# Ranking minibinder variants against an Asgard Fur family regulator

A methionine stands out on the last strand of this target, a Fur family transcriptional regulator from the Asgard group. It offers the starting 63-residue minibinder both backbone hydrogen bonds and a flexible, nonpolar side chain to lean on.

Target: MEERLRESGLRITPQRLELLRVLEKHGKDHPSFSQVYEAVRTRLQSVSQSTVLKNMATFEDMGIVRSFSFRGETHYELNPKPHVNLIDATGKIVDIEGGEIKKVLNELIDTIKREAGIETKTLLVMVE

Starting binder: GPSPISRKLFRLGDLILRFEVEGNKIRVFVLEDGRDPSDWNENFDVEVEFDKNGNLQITIRRR

Every structure and binding outcome here is computed, with nothing measured at the bench.

At the start, binder strand 5 pairs with the target backbone from Lys121 to Glu128. Binder Phe10, Phe19, Val21 and Ile26 cover the target helix spanning Glu100 to Ala116. Swaps always refer to the binder, and each round builds on the best design so far, called the reference.

## Round 1: G54Y

First up is G54Y, and the predicted call is essentially unchanged binding. Gly54, at the start of strand 5, makes a backbone hydrogen bond with target Lys121. Tyrosine only grazes target Glu119, Thr120 and Lys121, so its ring apparently finds little to cover. The starting design remains the reference.

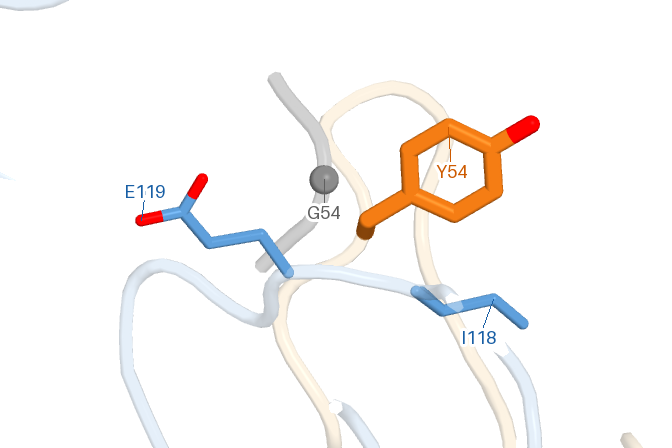
G54Y near target Ile118 and Glu119, with the old side chain gray, the new one orange and target residues blue. These views use one predicted model apiece and draw its polar contacts as dashes; some don't hold up in repeat predictions, and the text doesn't count them.

## Round 2: N24K/G54K

The binder carrying N24K/G54K far outperforms the reference in predicted binding. Loop residue Asn24 only brushes target Ile118, whereas Lys24 hydrogen-bonds to the backbone of target Ala116. Lys54 keeps the backbone bond to target Lys121 and adds packing against Glu119. Positive charge plausibly suits both a helix end and an acidic neighbor, though this round cannot divide the credit. Both swaps carry forward.

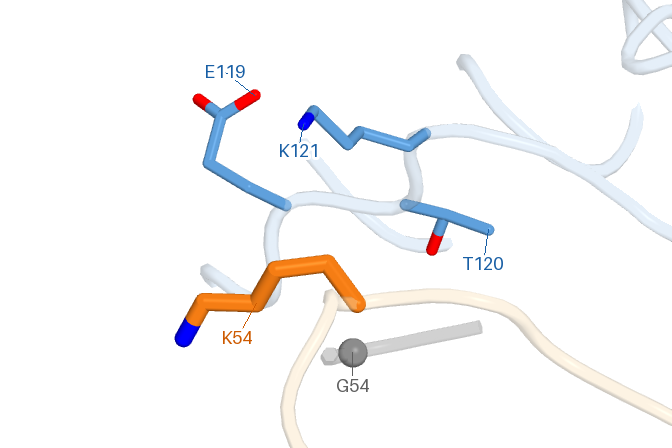
G54K beside target Glu119, Thr120 and Lys121.

## Round 3: G23V/I58L/I60Y

G23V/I58L/I60Y is predicted to make a looser binder than the reference. Loop position 23 stays at the fringe of the interface. On strand 5, Leu58 keeps target Val125 but loses Leu123, while Tyr60 extends its packing from target Val127 to Val125 and Met126. The backbone pairing survives, which suggests a problem with side-chain fit.

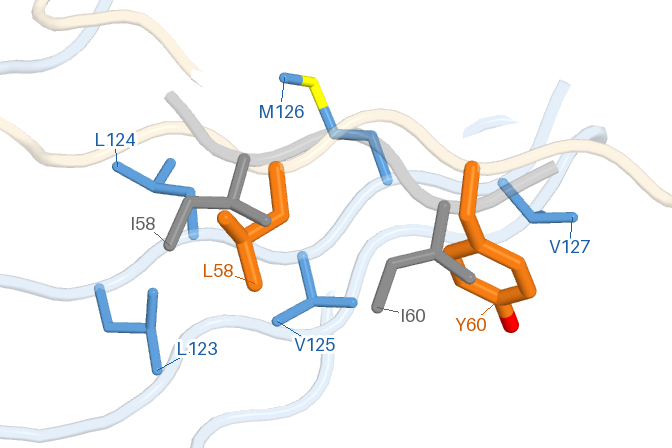
I60Y and I58L along target Leu123 to Val127, with the old binder laid onto the new pose.

## Round 4: S6D/K24T/I60M

Incorporating S6D/K24T/I60M is expected to reduce affinity. On strand 1, Ser6 rests against target Glu115, a contact aspartate loses, perhaps through charge repulsion. Thr24 lacks the hydrogen bond to target Ala116, and Met60 keeps its backbone bonds but leaves target Val127. Any of these losses could contribute.

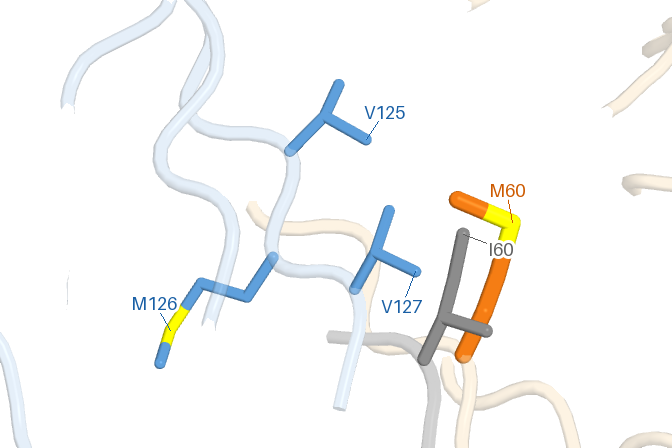
I60M beside target Val125, Met126 and Val127.

## Round 5: F10V/K24N/K52S

The sequence containing F10V/K24N/K52S binds more loosely in the prediction. Phe10 on strand 1 reaches target Val104 and Leu105, but the smaller valine reaches only Val104. Asn24 gives up the bond to target Ala116, and Ser52 removes a loop salt bridge to target Asp61. Nonpolar and polar contacts thin out together, so the cause is not isolated.

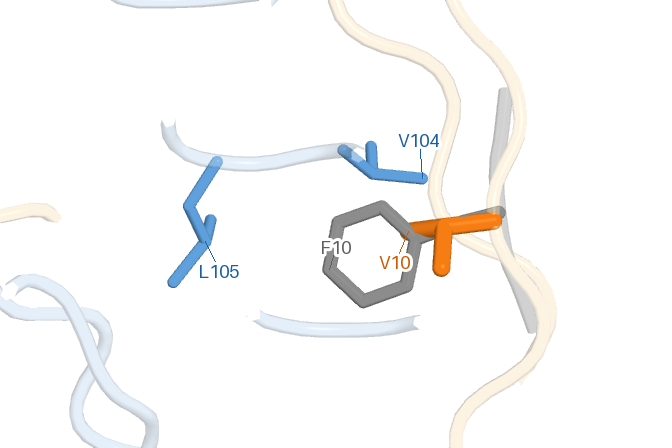
F10V facing target Val104 and Leu105.

## Round 6: P4V/K24N/F50L

Next is P4V/K24N/F50L, and the predicted call is much weaker binding. Loop position 4 has no lasting target contact either way, and Asn24 again loses the bond to target Ala116. On strand 4, Phe50 lies against target Ile118 and Thr120, which leucine hardly reaches. Releasing this stretch of the target from two sides may explain the large drop.

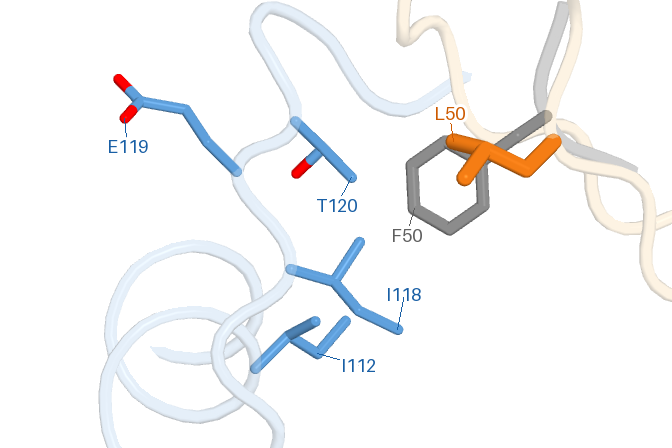
F50L among target Ile112, Ile118, Glu119 and Thr120.

## Round 7: K8F

The binder carrying K8F roughly matches the reference in predicted binding. Strand 1 trades a salt bridge with target Glu107 for ring packing against target Val104, Glu107, Leu108 and Thr111. The added nonpolar contact may simply offset the lost charge pair. Lys8 stays.

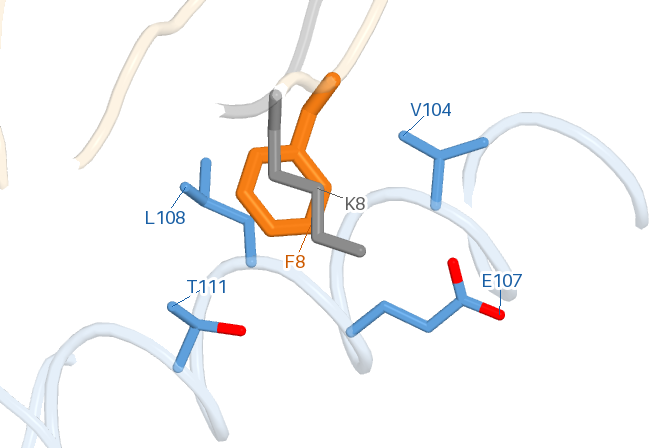
K8F against target Val104, Glu107, Leu108 and Thr111.

## Round 8: I60Y

I60Y alone is predicted to make a far looser binder. Isoleucine rests on target Val127, while tyrosine also touches Val125 and Met126 and keeps the backbone bonds. Elsewhere, binder Lys24 loses its bond to target Ala116, and binder Asn55 its packing against target Arg66. The bulky ring may disturb how the binder seats, despite touching more locally.

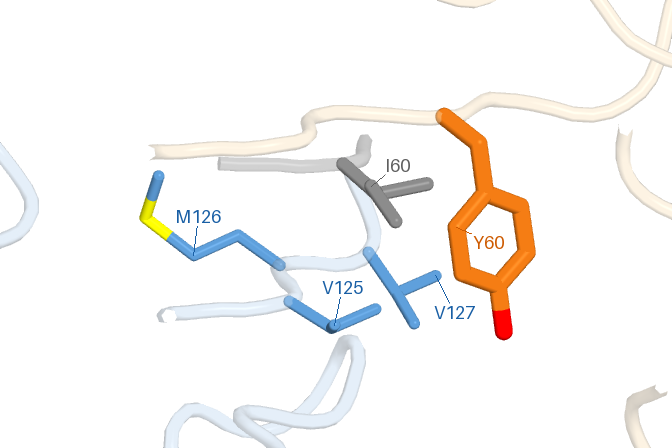
I60Y beside target Val125, Met126 and Val127.

## Round 9: L15P/F50I/N53H

Incorporating L15P/F50I/N53H is expected to leave affinity about the same. Position 15 on strand 2 remains peripheral, and Ile50 holds target Ile118 but loses Thr120. In the loop, His53 replaces a scarcely engaged asparagine and hydrogen-bonds to target Ser67 and Thr74. Gains and losses may cancel, and none of the swaps is kept.

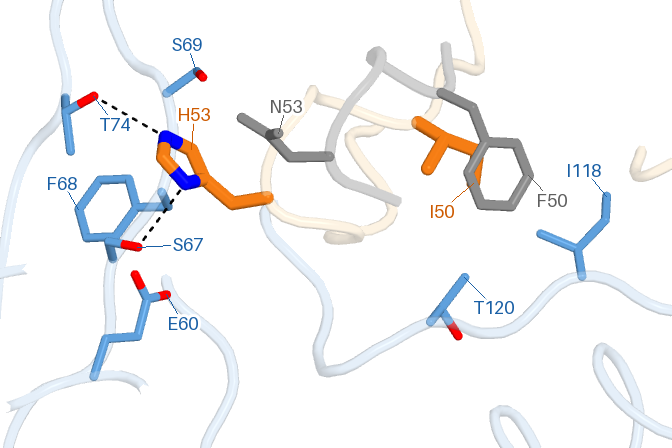
N53H and F50I with target Glu60, Ser67, Phe68, Ser69, Thr74, Ile118 and Thr120, the old binder laid onto the new pose.

## Round 10: D51A/R61K

The sequence containing D51A/R61K is modelled to bind more loosely. Ala51 removes a strand 4 negative charge near target Glu60, which ought to help. However, Arg61 on strand 5 forms a salt bridge with target Glu128, and lysine retains only the packing. That loss may outweigh any relief from repulsion.

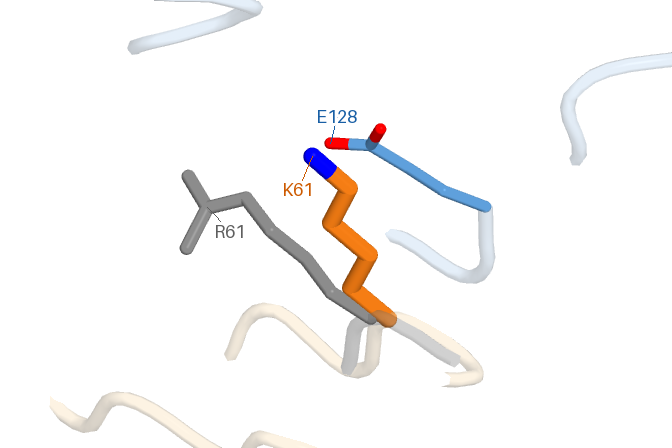
R61K next to target Glu128.

## Round 11: V48A/K54G

For V48A/K54G, the predicted call is reduced binding. Position 48 on strand 4 has no persistent target contact, though shrinking it could affect the fold. Gly54 keeps the backbone bond to target Lys121 but has no side chain to lay against Glu119, which fits a useful role for Lys54.

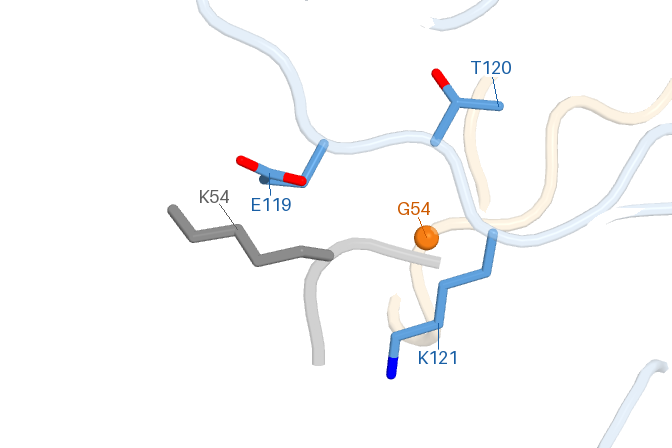
K54G beside target Glu119, Thr120 and Lys121.

## Round 12: F19I/N55L/R61E

The binder carrying F19I/N55L/R61E falls far short of the reference in predicted binding, and its pose shifts. Ile19 on strand 2 keeps target Leu108 and adds Ile112. On strand 5, Leu55 cannot make asparagine's hydrogen bond to target Thr122, and moves from target Arg66 to Glu119 and Lys121. Glu61 abandons target Glu128 for Arg71. Losing polar anchors at both ends of the strand plausibly lets it slip.

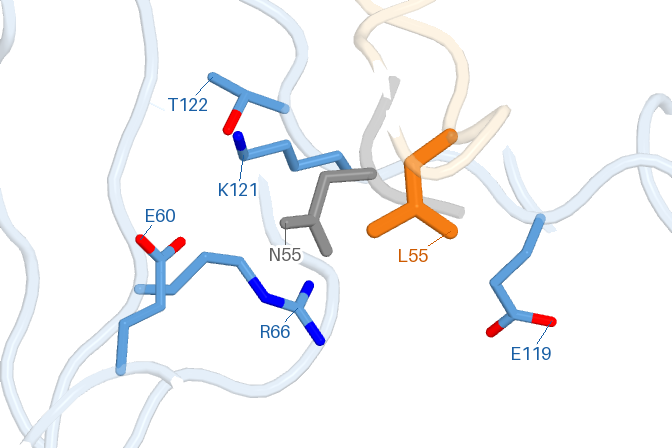
N55L with target Glu60, Arg66, Glu119, Lys121 and Thr122.

## Round 13: K54Q/L56R/Q57F

K54Q/L56R/Q57F is predicted to make a much looser binder. In the reference, Lys54, Leu56 and Gln57 rest on target Glu119, Leu123 and Leu124, respectively. The variant cannot be placed reliably, so its contacts are unknown. A charged arginine facing nonpolar target Leu123 is one reasonable suspect.

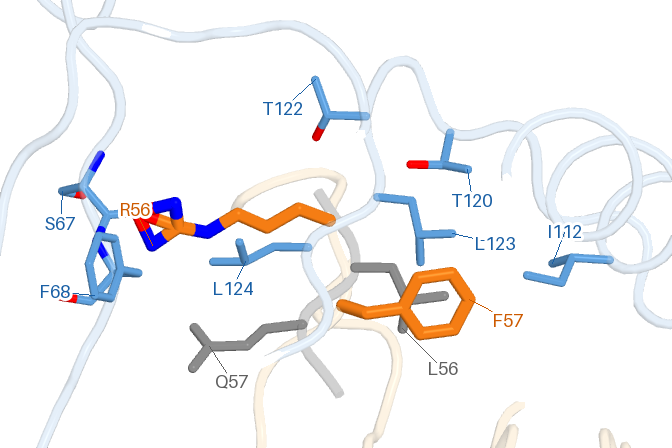
L56R and Q57F with target Ser67, Phe68, Ile112, Thr120, Thr122, Leu123 and Leu124.

## Round 14: Q57M

Incorporating Q57M is expected to lower affinity. Both side chains lie against target Leu124 midway along strand 5, but neighboring binder Leu56 loses its backbone hydrogen bond to target Arg66. Glutamine's amide may support a polar arrangement that methionine cannot.

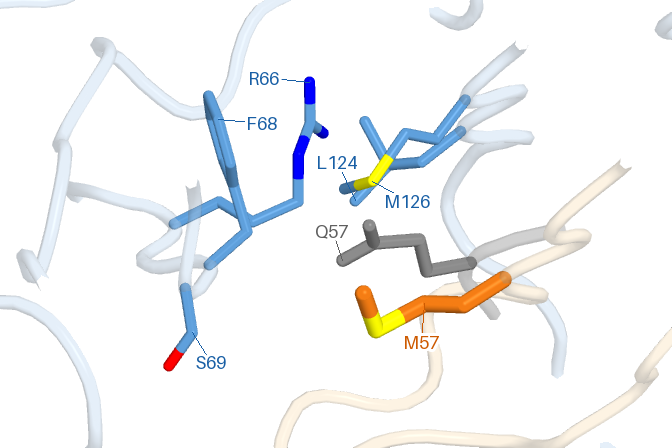
Q57M among target Arg66, Phe68, Ser69, Leu124 and Met126.

## Round 15: K52E/K54G

The sequence containing K52E/K54G is computed to bind more loosely. Reversing the charge at loop position 52 breaks the salt bridge to target Asp61, and Gly54 again loses target Glu119. Both swaps take positive charge away from acidic target residues, so either could be responsible.

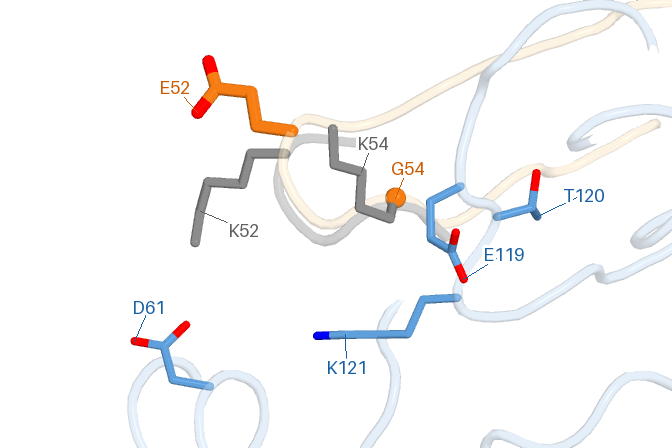
K54G and K52E with target Asp61, Glu119, Thr120 and Lys121.

## Round 16: K24L

With K24L, the predicted call is weaker binding. Leucine settles against target Ala116 and Ile118, but its side chain cannot donate lysine's hydrogen bond to the Ala116 backbone. This single swap suggests that the helix end prefers a long, positive side chain to a purely nonpolar one.

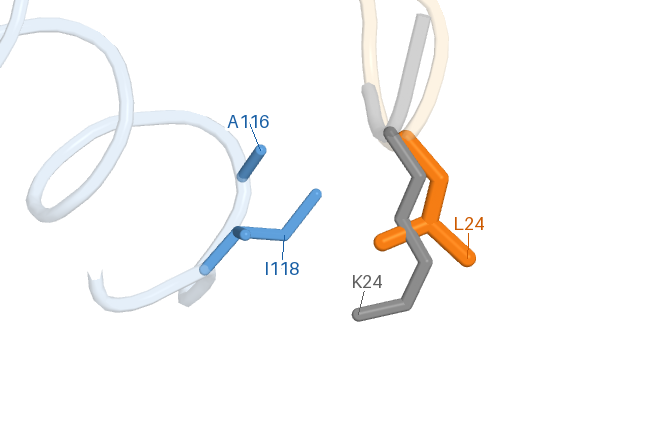
K24L beside target Ala116 and Ile118.

## Round 17: L9S

The binder carrying L9S outperforms the reference in predicted binding and takes its place. Leu9 on strand 1 has no stable target contact, and serine only skims target Glu100 and Val104, so direct contacts do not explain the gain. The strand may settle differently, since binder Lys8 gains packing against target Glu107, and binder Phe10 against target Val84 and Ile101. Binder Lys24 loses its hydrogen bond, which therefore seems dispensable here.

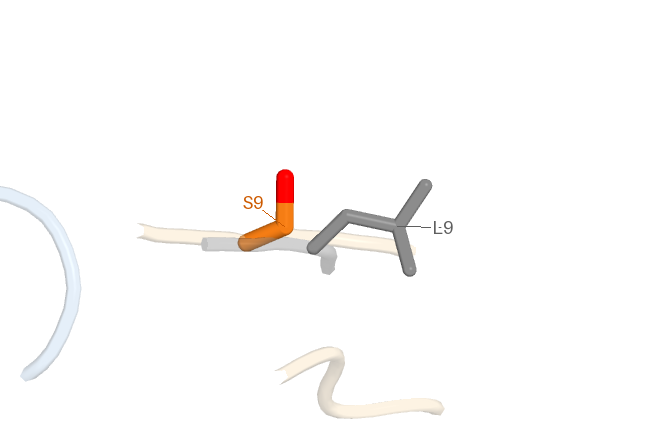
L9S, with no target residue close enough to be drawn.

## Round 18: P4S/L17I/N53R

P4S/L17I/N53R is predicted to make a tighter binder than the new reference. Ser4 in its loop and Ile17 on strand 2 make only glancing target contacts. Where Asn53 hardly engages, Arg53 lies against target Ala57 and Glu60 and forms salt bridges with target Glu60 and Asp61. That charge match is the likeliest explanation, although no variant isolates it. All three swaps carry forward.

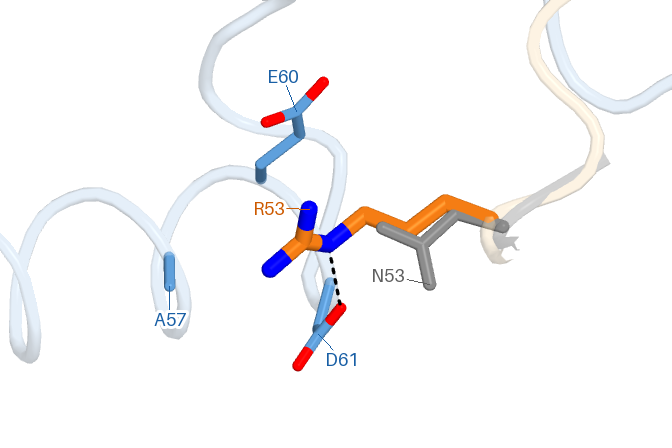
N53R facing target Ala57, Glu60 and Asp61.

## Round 19: K8F

The sequence containing K8F, now on the updated reference, binds with about the same predicted tightness. Phenylalanine covers target Glu107, Leu108 and Thr111 at the cost of the salt bridge to Glu107. As in round 7, the trade looks even, and Lys8 stays.

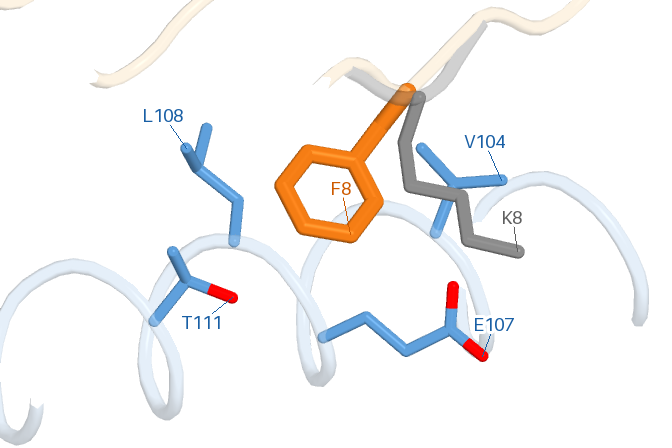
K8F against target Val104, Glu107, Leu108 and Thr111.

## The top-ranked design

The best design overall comes from round 18 and carries P4S/L9S/L17I/N24K/N53R/G54K. Its predicted binding is far better than the starting binder's, and its interface is modelled with confidence.

Final binder: GPSSISRKSFRLGDLIIRFEVEGKKIRVFVLEDGRDPSDWNENFDVEVEFDKRKNLQITIRRR

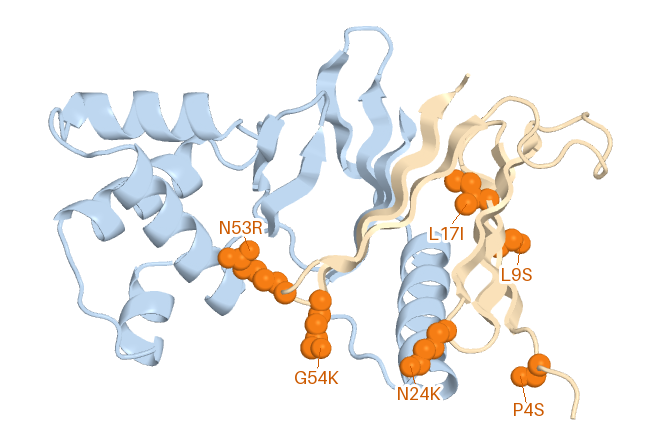
The whole final complex, with the target pale blue, the binder pale orange and side chains that differ from the start as orange spheres.

## What this target wants from a binder

The predictions favor a binder strand paired with target Lys121 to Glu128, carrying aliphatic Leu56, Ile58 and Ile60 against target Leu123, Val125 and Val127. Polar Asn55 and Gln57 supply hydrogen bonds along it, and Arg61 closes it with a salt bridge to target Glu128.

Beside that strand, they favor large nonpolar side chains, with binder Phe10 and Phe19 on the target helix and Phe50 on target Ile118. Around the rim they favor positive charge: binder Lys24 at the helix end, Lys52 and Arg53 near target Glu60 and Asp61, and Lys54 by target Glu119. Binder position 8 accepts lysine or phenylalanine, and position 9 does better with serine than leucine.

The clearest swaps to avoid are I60Y, Q57M and K24L, each predicted to weaken binding on its own. Combined swaps also argue, less directly, against putting charge at binder position 56, shrinking Phe10, or placing acidic residues at binder positions 6, 52 and 61, where the target is already acidic.